Side-chain swaps in a nanobody against an HxlR family regulator

The target is a bacterial transcriptional regulator of the HxlR family. The site is mostly helical. It includes a patch of nonpolar side chains and glycines, a charged edge beside that patch, and a largely acidic stretch near the C-terminus.

Target sequence: MSDHDVFLADCPARSTLNLIADTWSVVVVFGLGGGPRRYSDLRDRIGGISNKMLTQTLRKLERNGLVERRDLATAPAGVEYRLTELGRSLLGPVTVLARWAEDHAEELAGEDGP

The starting binder is a 125-residue nanobody (VHH): QVQLQESGGGLVQAGGSLRLSCAASGRTLSRGDAGWFRQAPGKEREFVATIRLSDGKTYYTDSVKGRFTISRDNAKNTVYLQMNSLKPDDTAVYYCAATRYAPPFADNPLALRYWGQGTQVTVSS

A model of the two together, with the target as the first chain:
């Protein structure tokens, strides 16, 4: 099968791309690229994200094996998230996309986002 | 489009101080983050400190809290790292890094688009 047909047909690759196509999935994966983060740190540092959206995004990423959750038994108690090995494999592609977006932000009508 | 040049590295005895400077030229960084990373021989590059250039908020890795201070002078397009109470474990090449649009977390080196050449800091015991 040619490499081009995989992306032009109903195939697993298209379903995978849809999984991470939203802004919050990309931002959360990128935010975990530097290491594990507490839920509160992700919420506080990702501008514009609500508790509902962060929770939904983390649950989606966890269900799909990209993020794992750890309950911290020591004080202060809480929840920590980190990329799985599969989730880390997305950092390269996500970084390329983020850099493209930064390089072209002014051409895209001066996006007002963070 | 943005070029970063570090200065201020050198040899210092344990307990001493150094001040690193990072001068930026080219496009404006006022909406971005800037920071310092370091790499000791045989180790991966690690986060040291970042500053959000719009409001001056700072973040530090745990091992340097209370000893290192990152600051900025937006008029001079320059970022500084004041390093006090230096330890032999602080020996590394220190890299300035920056991005034009602030990421959620700038402690991931992949989040920083522009990098300097590095300056050697050596702390003798």
């Amino acid at each position: 099968m040619s490499d081009h047909d995989v992306f032009l047909a109903d195939c697993p690759a298209r379903s995978t791309l849809n999984l991470i196509a939203d802004t919050w999935s990309v931002v959360v994966v990128f935010g975990l690229g530097g290491g594990p983060r507490r839920y509160s740190d992700l919420r506080d540092r990702i501008g514009g994200i609500s508790n509902k959206m962060l929770t939904q995004t983390l649950r989606k990423l966890e269900r799909n094996g990209l993020v794992e959750r750890r309950d911290l038994a020591t004080a202060p108690a809480g929840v920590e998230y980190r990329l799985t090995e599969l989730g880390r494999s997305l950092l390269g592609p996500v970084t390329v996309l983020a850099r493209w977006a930064e390089d072209h932000a002014e051409e895209l009508a001066g996006e007002d986002g963070p | 489009q943005v070029q970063l040049q570090e200065s201020g590295g050198g040899l210092v005895q344990a307990g001493g101080s150094l001040r690193l400077s990072c001068a930026a030229s080219g496009r404006t960084l006022s909406r971005g983050d800037a920071g310092w990373f370091r790499q000791a021989p045989g180790k991966e590059r690690e986060f040291v400190a970042t500053i959000r250039l719009s409001d001056g908020k700072t973040y530090y890795t745990d091992s340097v809290k209370g000893r290192f201070t990152i600051s900025r002078d937006n008029a001079k397009n320059t970022v500084y790292l004041q390093m006090n109470s230096l330890k032999p474990d602080d020996t590394a090449v220190y890299y300035c890094a920056a991005t034009r649009y602030a990421p959620p977390f700038a402690d991931n080196p992949l989040a920083l688009r522009y990098w300097g050449q590095g300056t050697q800091v050596t702390v003798s015991s």

Residues are numbered sequentially along each chain, not by an antibody scheme. All structures here are modeled, and every verdict on binding is a prediction drawn from a computed interface score. Each trial is made on, and compared with, the best design so far, which I call the incumbent.

At the start, CDR3 makes most of the contacts. Its Pro104 and Phe105 sit by the target's Arg45, its Asp107 pairs with the target's Arg37, and its Arg100 and Arg113 pair with the target's Glu106 and Asp103.

Trial 1 makes the CDR3 swaps Pro104→Ser and Asn108→Asp, and the result is far inferior by the score. In the incumbent, Pro104 lies against the target's Ile46 and hydrogen-bonds through its backbone to Arg45, while Asn108 rests on the target's Gly33 and Gly34. The variant has no reliable pose, so its contacts cannot be read. Serine gives up nonpolar surface and aspartate brings charge to a glycine loop, and either could be costly.

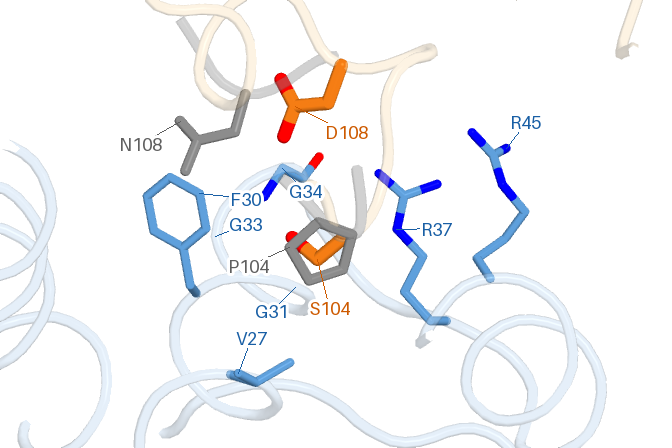
Pro104→Ser and Asn108→Asp near target Gly33, Gly34 and Arg45, with old side chains gray, new ones orange and target residues blue. In every panel, a dashed line is a polar contact in that particular model; a bond that most other predictions lack is treated as absent in the text.

Trial 2 pairs Phe105→Tyr with Arg113→Gly and scores as inferior. Phe105 spreads over the target's Gly31, Arg37, Asp41, Leu42 and Arg45, and Arg113 forms a salt bridge with Asp103. The model cannot place this variant with confidence. Glycine cannot make that bridge, and the tyrosine hydroxyl may be hard to accommodate, but the two effects cannot be separated.

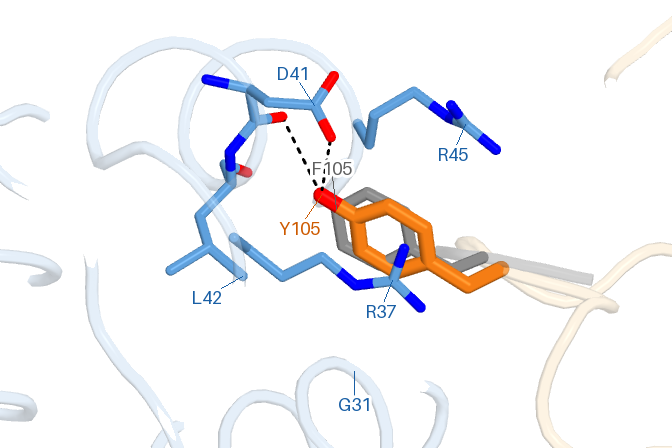
Phe105→Tyr with target Gly31, Arg37, Asp41, Leu42 and Arg45.

With Thr99→Val and Asn108→His, trial 3 is superior by the score. Valine loses threonine's hydrogen bond to the target's Glu102 and only grazes it. Histidine keeps the contact with Gly33 and Gly34, where a flat ring plausibly suits the exposed backbone. Further along CDR3, Leu110 gains contact with the target's Thr95, and Leu112 makes a backbone hydrogen bond to the target's Arg99. Neither swap can claim the gain alone, and both carry forward.

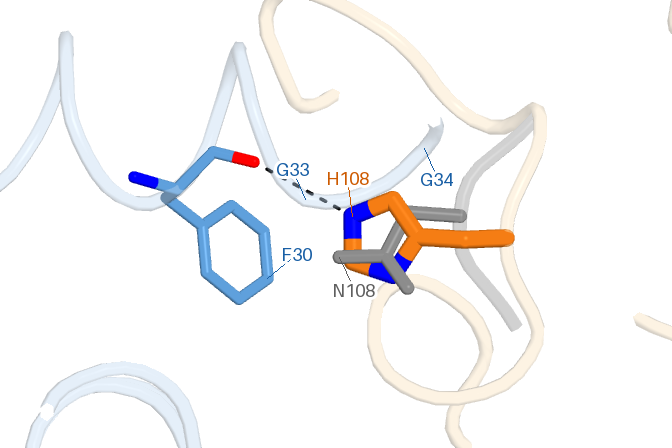
Asn108→His beside target Phe30, Gly33 and Gly34.

Trial 4 tests Phe105→Thr alone, and the score rates it inferior. Threonine still reaches the target's Gly31 and Arg45, but not Arg37, Asp41 or Leu42. The binder's Pro104 picks up the target's Val27 and Phe30, which apparently does not repay the loss of the ring.

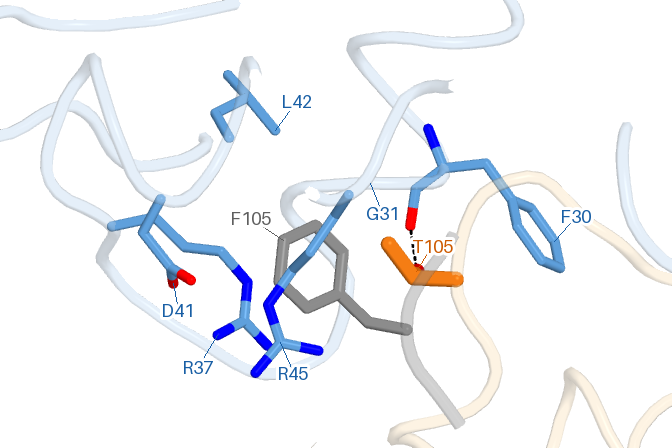
Phe105→Thr among target Gly31, Arg37, Asp41, Leu42 and Arg45.

Trial 5 combines Arg27→Asn in CDR1, Tyr59→Gln in CDR2 and Pro104→Trp in CDR3, for a far inferior score. The old residues supply a salt bridge to the target's Glu106, packing on Arg45, and contact with Arg45 and Ile46, respectively. No dependable pose emerges. Tryptophan may be too bulky here, though the lost charge and the lost tyrosine ring are also suspects.

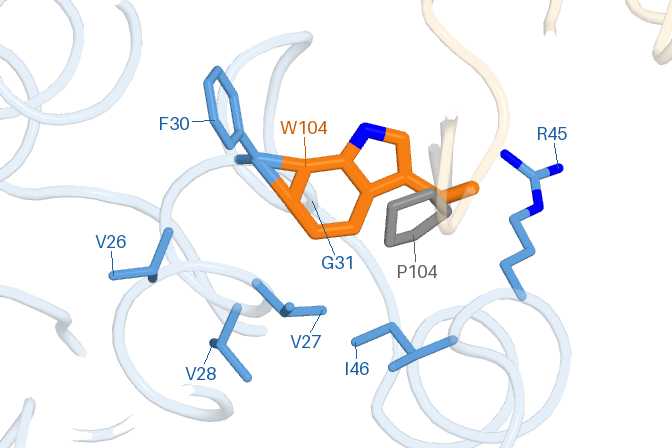
Pro104→Trp near target Val27, Phe30, Gly31, Arg45 and Ile46.

The single swap Pro103→Arg in trial 6 proves superior by the score. Proline merely brushes the target's Phe30, whereas arginine reaches Glu102 and forms a salt bridge. A long, positive side chain beside an acidic helix is a likely reason for the gain, although removing proline also frees the backbone. The binder's Leu110 and Ala111 lose their contacts with Thr95 and Phe30, but its Arg52 no longer sits close to the like-charged target Arg45. Arg103 joins the incumbent.

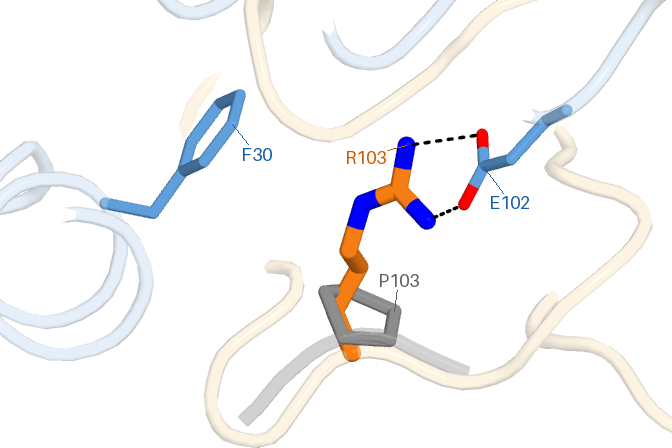
Pro103→Arg with target Phe30 and Glu102.

In trial 7, Tyr101→Phe and Phe105→Thr together are far inferior by the score. Phe101 keeps tyrosine's contact with the target's Glu102 and adds Ala105. Thr105 hydrogen-bonds to the backbone of the target's Phe30 but gives up Asp41 and Leu42. Meanwhile the binder's Pro104 gains Val27 and Phe30 at the expense of Ile46 and its hydrogen bond to Arg45, which suggests a weaker hold on that edge.

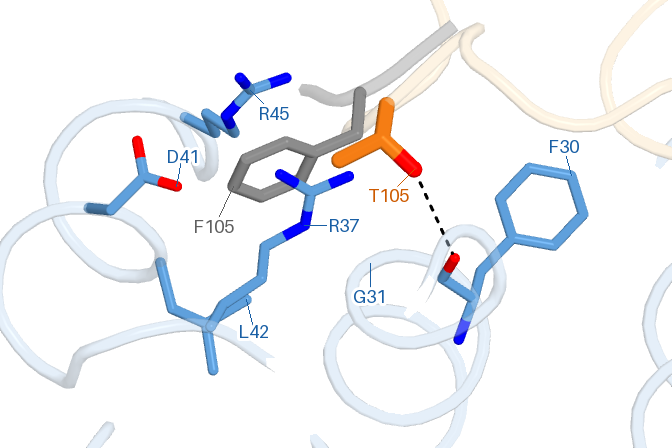
Phe105→Thr near target Phe30, Gly31, Arg37 and Arg45.

Trial 8 makes only Phe105→Thr, now with Arg103 present, and it is inferior by the score. Threonine hydrogen-bonds to the backbone of the target's Phe30 and Gly31, yet the packing on Asp41 and Leu42 goes, as does the bond from the binder's Pro104 to Arg45. The drop is smaller than in trial 7, so Tyr101→Phe seems to add a cost in this background. Its own contacts do not show why.

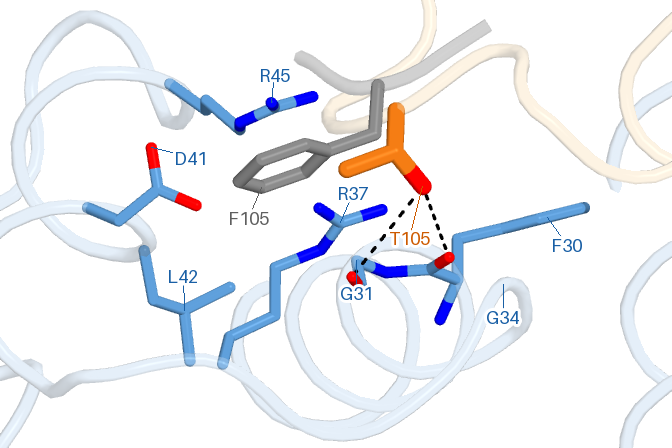
Phe105→Thr with target Phe30, Gly31, Asp41, Leu42 and Arg45.

Trial 9 brings Tyr101→Phe, Pro104→Val and Leu112→Phe, and comes out about level by the score. Val104 covers the target's Val27, Phe30, Arg45 and Ile46, a wider spread than proline's, but lacks the backbone bond to Arg45. Phe101 adds the target's Ala105, and Phe112 keeps the backbone bond to Arg99. The binder's Lys57 and Arg100 gain hydrogen bonds, while Arg103 loses its salt bridge and Phe105 slips off Gly31 and Arg37. Gains and losses seem to cancel, and the incumbent stays.

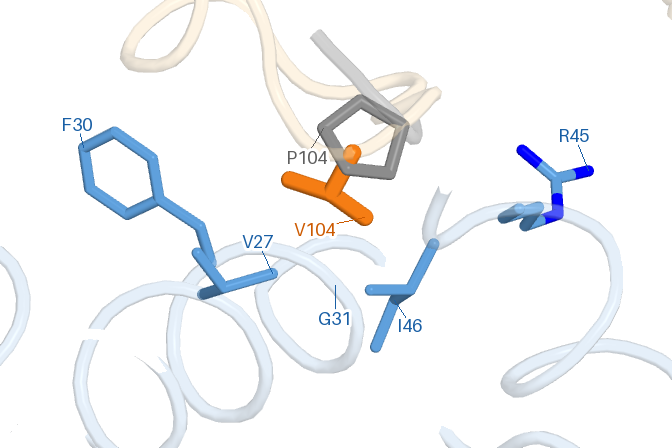
Pro104→Val among target Val27, Phe30, Gly31, Arg45 and Ile46.

Tyr59→Leu, Pro104→Arg and Asp107→Tyr make up trial 10, which the score finds far inferior. The swaps remove the tyrosine lying on the target's Arg45, the proline against Ile46 and the acid paired with Arg37. The pose is too uncertain to show what replaces those contacts. An arginine beside the target's Arg45 could be repelled, especially with a nearby negative charge gone, but that is inference.

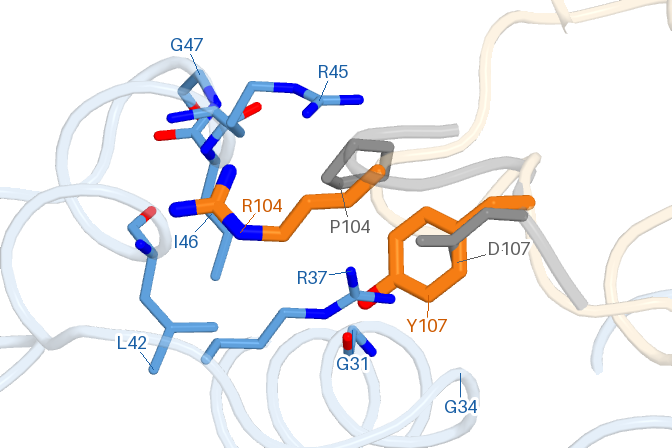
Pro104→Arg and Asp107→Tyr near target Arg37, Arg45 and Ile46, with the variant laid onto the earlier design's pose.

Trial 11 changes just Tyr101→Lys and is far inferior by the score. Tyrosine lies against the target's Glu102, so a lysine might look like an easy salt bridge, yet the model finds no convincing pose. The ring probably supplies packing or supports the shape of CDR3 in a way that a flexible, charged chain cannot.

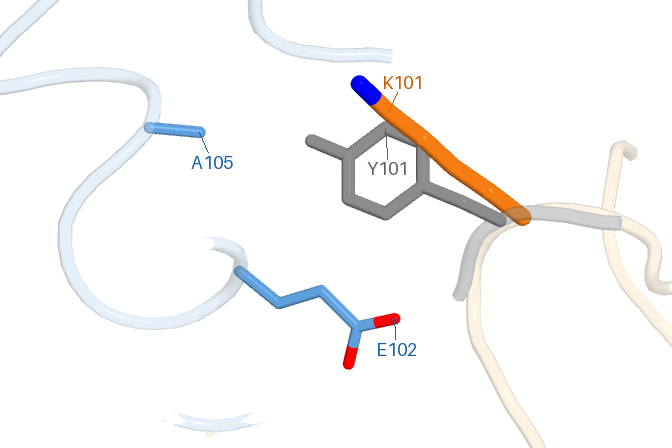
Tyr101→Lys beside target Glu102 and Ala105.

Trial 12 combines Pro104→Val, Phe105→Thr and Leu112→Phe, and by the score it is superior. The pose shifts. Val104 now fills the patch formed by the target's Val27, Phe30, Gly31, Arg45 and Ile46. Thr105 trades the ring's broad packing for hydrogen bonding between its backbone and Arg45, including a backbone-to-backbone bond. Phe112 retains the bond to the target's Arg99. Arg103 loses its salt bridge, but CDR2 engages the target's Asp44: Arg52 bonds to its backbone, Lys57 forms a salt bridge and Tyr59 adds a hydrogen bond.

Thr105 scores poorly next to Pro104, and Val104 with Phe112 brings no gain in trial 9, where Phe105 and Phe101 are present. A reasonable reading is that valine takes over the nonpolar packing while the smaller threonine lets the loop settle against Arg45. The share due to Phe112 is unknown. All three swaps carry forward.

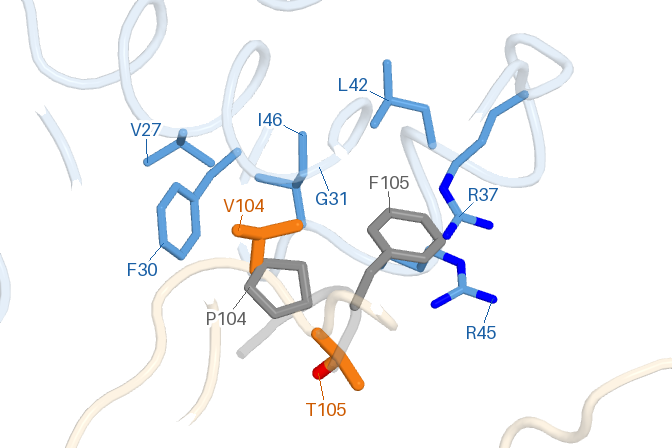
Pro104→Val and Phe105→Thr with target Val27, Phe30, Gly31, Arg45 and Ile46.

Pro109→Glu, in trial 13, leaves the score essentially unchanged. Proline makes only a glancing contact with the target's Arg99, and glutamate finds no lasting partner. This CDR3 position seems peripheral, and the incumbent keeps its proline.

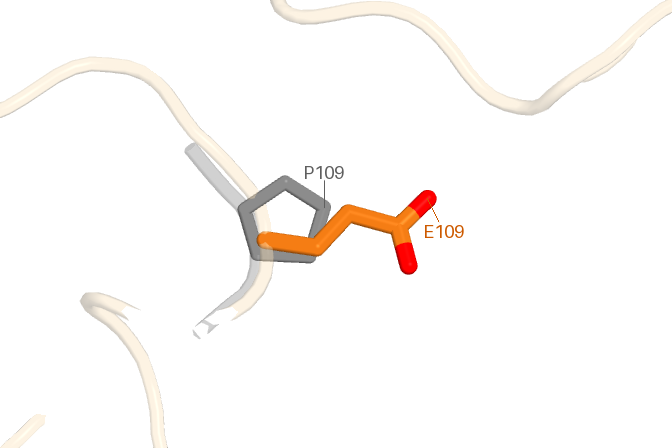
Pro109→Glu, with no target residue close enough to be drawn.

Trial 14 introduces Arg27→Phe and Ala106→Phe, and the variant is far inferior by the score. Arg27 by now only skims the target's Glu106, and its replacement makes no consistent contact. Ala106 lightly touches Phe30 and Arg45, while Phe106 packs against Phe30. The binder's Val104 loses Phe30 and Gly31, and Arg103 loses Val27, so the new ring may be displacing its neighbors. New polar contacts from Tyr101 and Asp107 do not make up for it, and the CDR1 swap may contribute too.

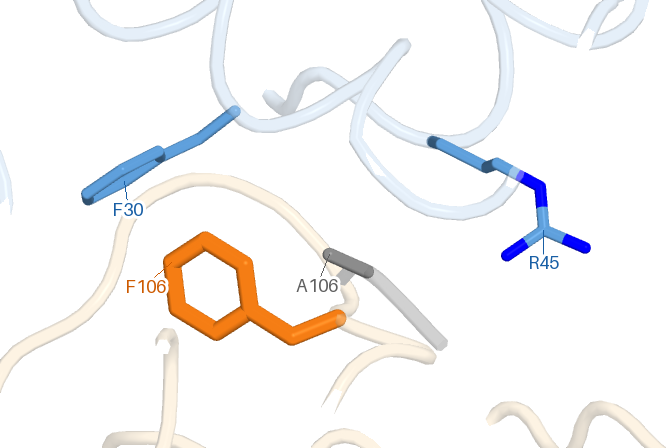
Ala106→Phe beside target Phe30 and Arg45.

Restoring two starting residues in trial 15, Val99→Thr and Val104→Pro, gives a design far inferior by the score. Val99 hardly meets the target's Glu102, whereas Val104 spans the patch from Val27 to Ile46. The variant yields no trustworthy pose. Recreating the Pro104 and Thr105 pairing is the likelier cause, given the earlier trials, although position 99 is not ruled out.

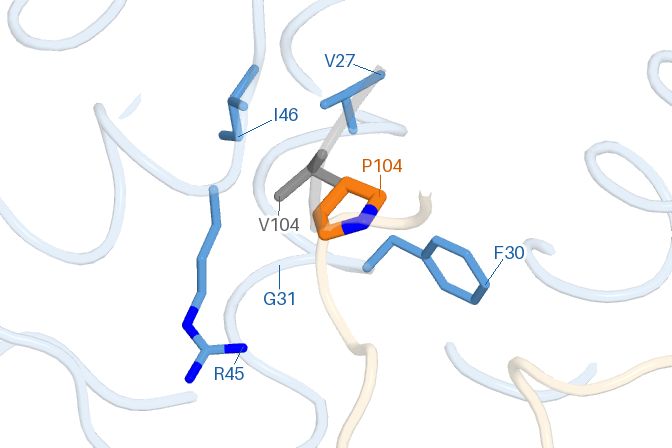
Val104→Pro among target Val27, Phe30, Gly31, Arg45 and Ile46.

Trial 16 neutralizes two charges with Asp107→Asn and Arg113→Leu, and the score is far inferior. Asn107 hydrogen-bonds to the target's Arg45 in place of the salt bridge to Arg37. Leu113 still lies on Arg99 and Glu102, and avoids the like-charge approach to Arg99, but cannot pair with Asp103. The binder's Arg100 also loses its bridge to Glu106, and Tyr101 leaves the target's Ala105. Together, the lost charge pairs appear to outweigh any repulsion relieved.

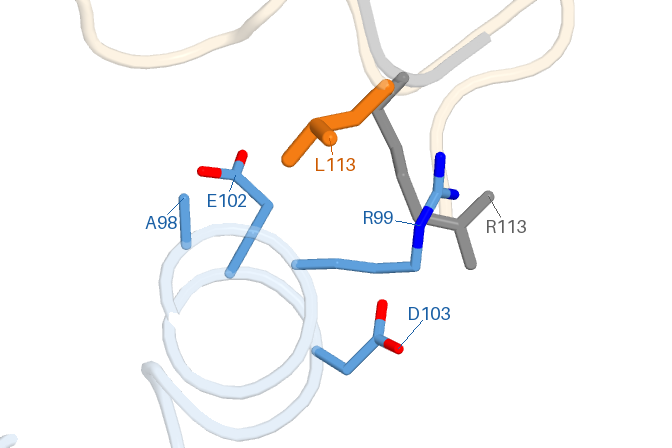
Arg113→Leu with target Arg99, Glu102 and Asp103.

Thr105→Glu is the only swap in trial 17, and it is far inferior by the score. The backbone hydrogen bonds to the target's Arg45 survive, but the binder's Arg52, Lys57 and Tyr59 all lose hold of Asp44. A longer, negative side chain near the target's acidic Asp41 and Asp44 may disturb the fit of CDR2, even with an arginine close by.

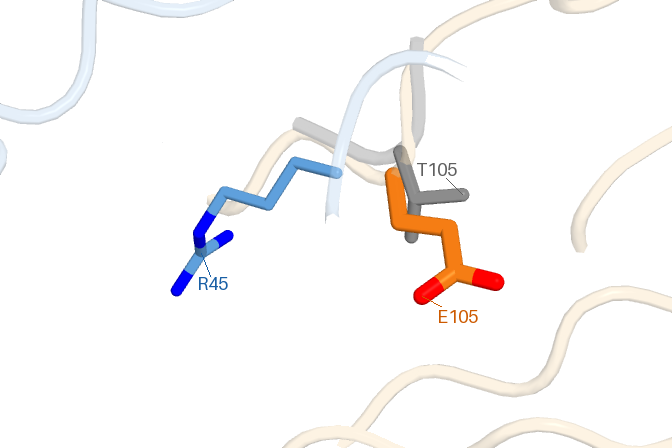
Thr105→Glu beside target Arg45.

The best design overall is the one from trial 12, with a confidently modeled interface and predicted binding far superior to the start. It carries Thr99→Val, Pro103→Arg, Pro104→Val, Phe105→Thr, Asn108→His and Leu112→Phe.

Its sequence: QVQLQESGGGLVQAGGSLRLSCAASGRTLSRGDAGWFRQAPGKEREFVATIRLSDGKTYYTDSVKGRFTISRDNAKNTVYLQMNSLKPDDTAVYYCAAVRYARVTADHPLAFRYWGQGTQVTVSS

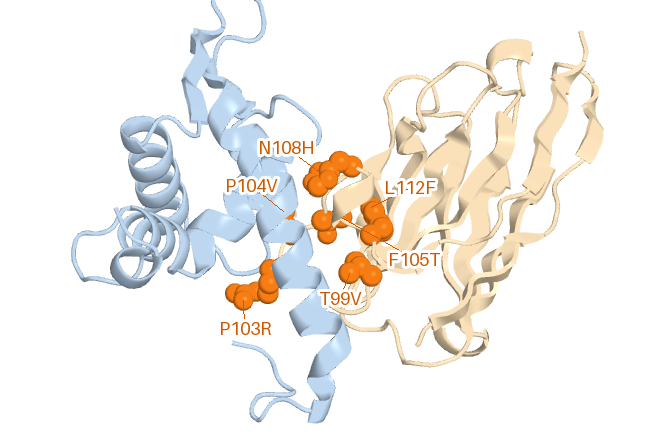
The whole final complex, target pale blue and binder pale orange, with side chains that differ from the start as orange spheres.

For this target, the predictions favor a compact nonpolar side chain at binder position 104, covering the target's Val27, Phe30, Gly31 and Ile46. With valine there, they favor a small, neutral threonine at 105, whose backbone bonds to Arg45 while the binder's Arg52, Lys57 and Tyr59 gather around Asp44. With proline at 104, phenylalanine does better at 105, so the two positions are best chosen together.

Around that core, the models favor the binder's Asp107 against the target's Arg37, His108 over Phe30 and the glycine loop, and Arg100 and Arg113 against Glu106 and Asp103. They also favor tyrosine at 101 and arginine at 103, though the latter ends up packing on Val27 without its salt bridge. The clearest things to avoid are lysine at 101, glutamate at 105, and threonine at 105 beside Pro104. Polar or bulky residues at 104, a ring at 106 and loss of charge at 107 or 113 also look unfavorable, but those are seen only alongside other swaps.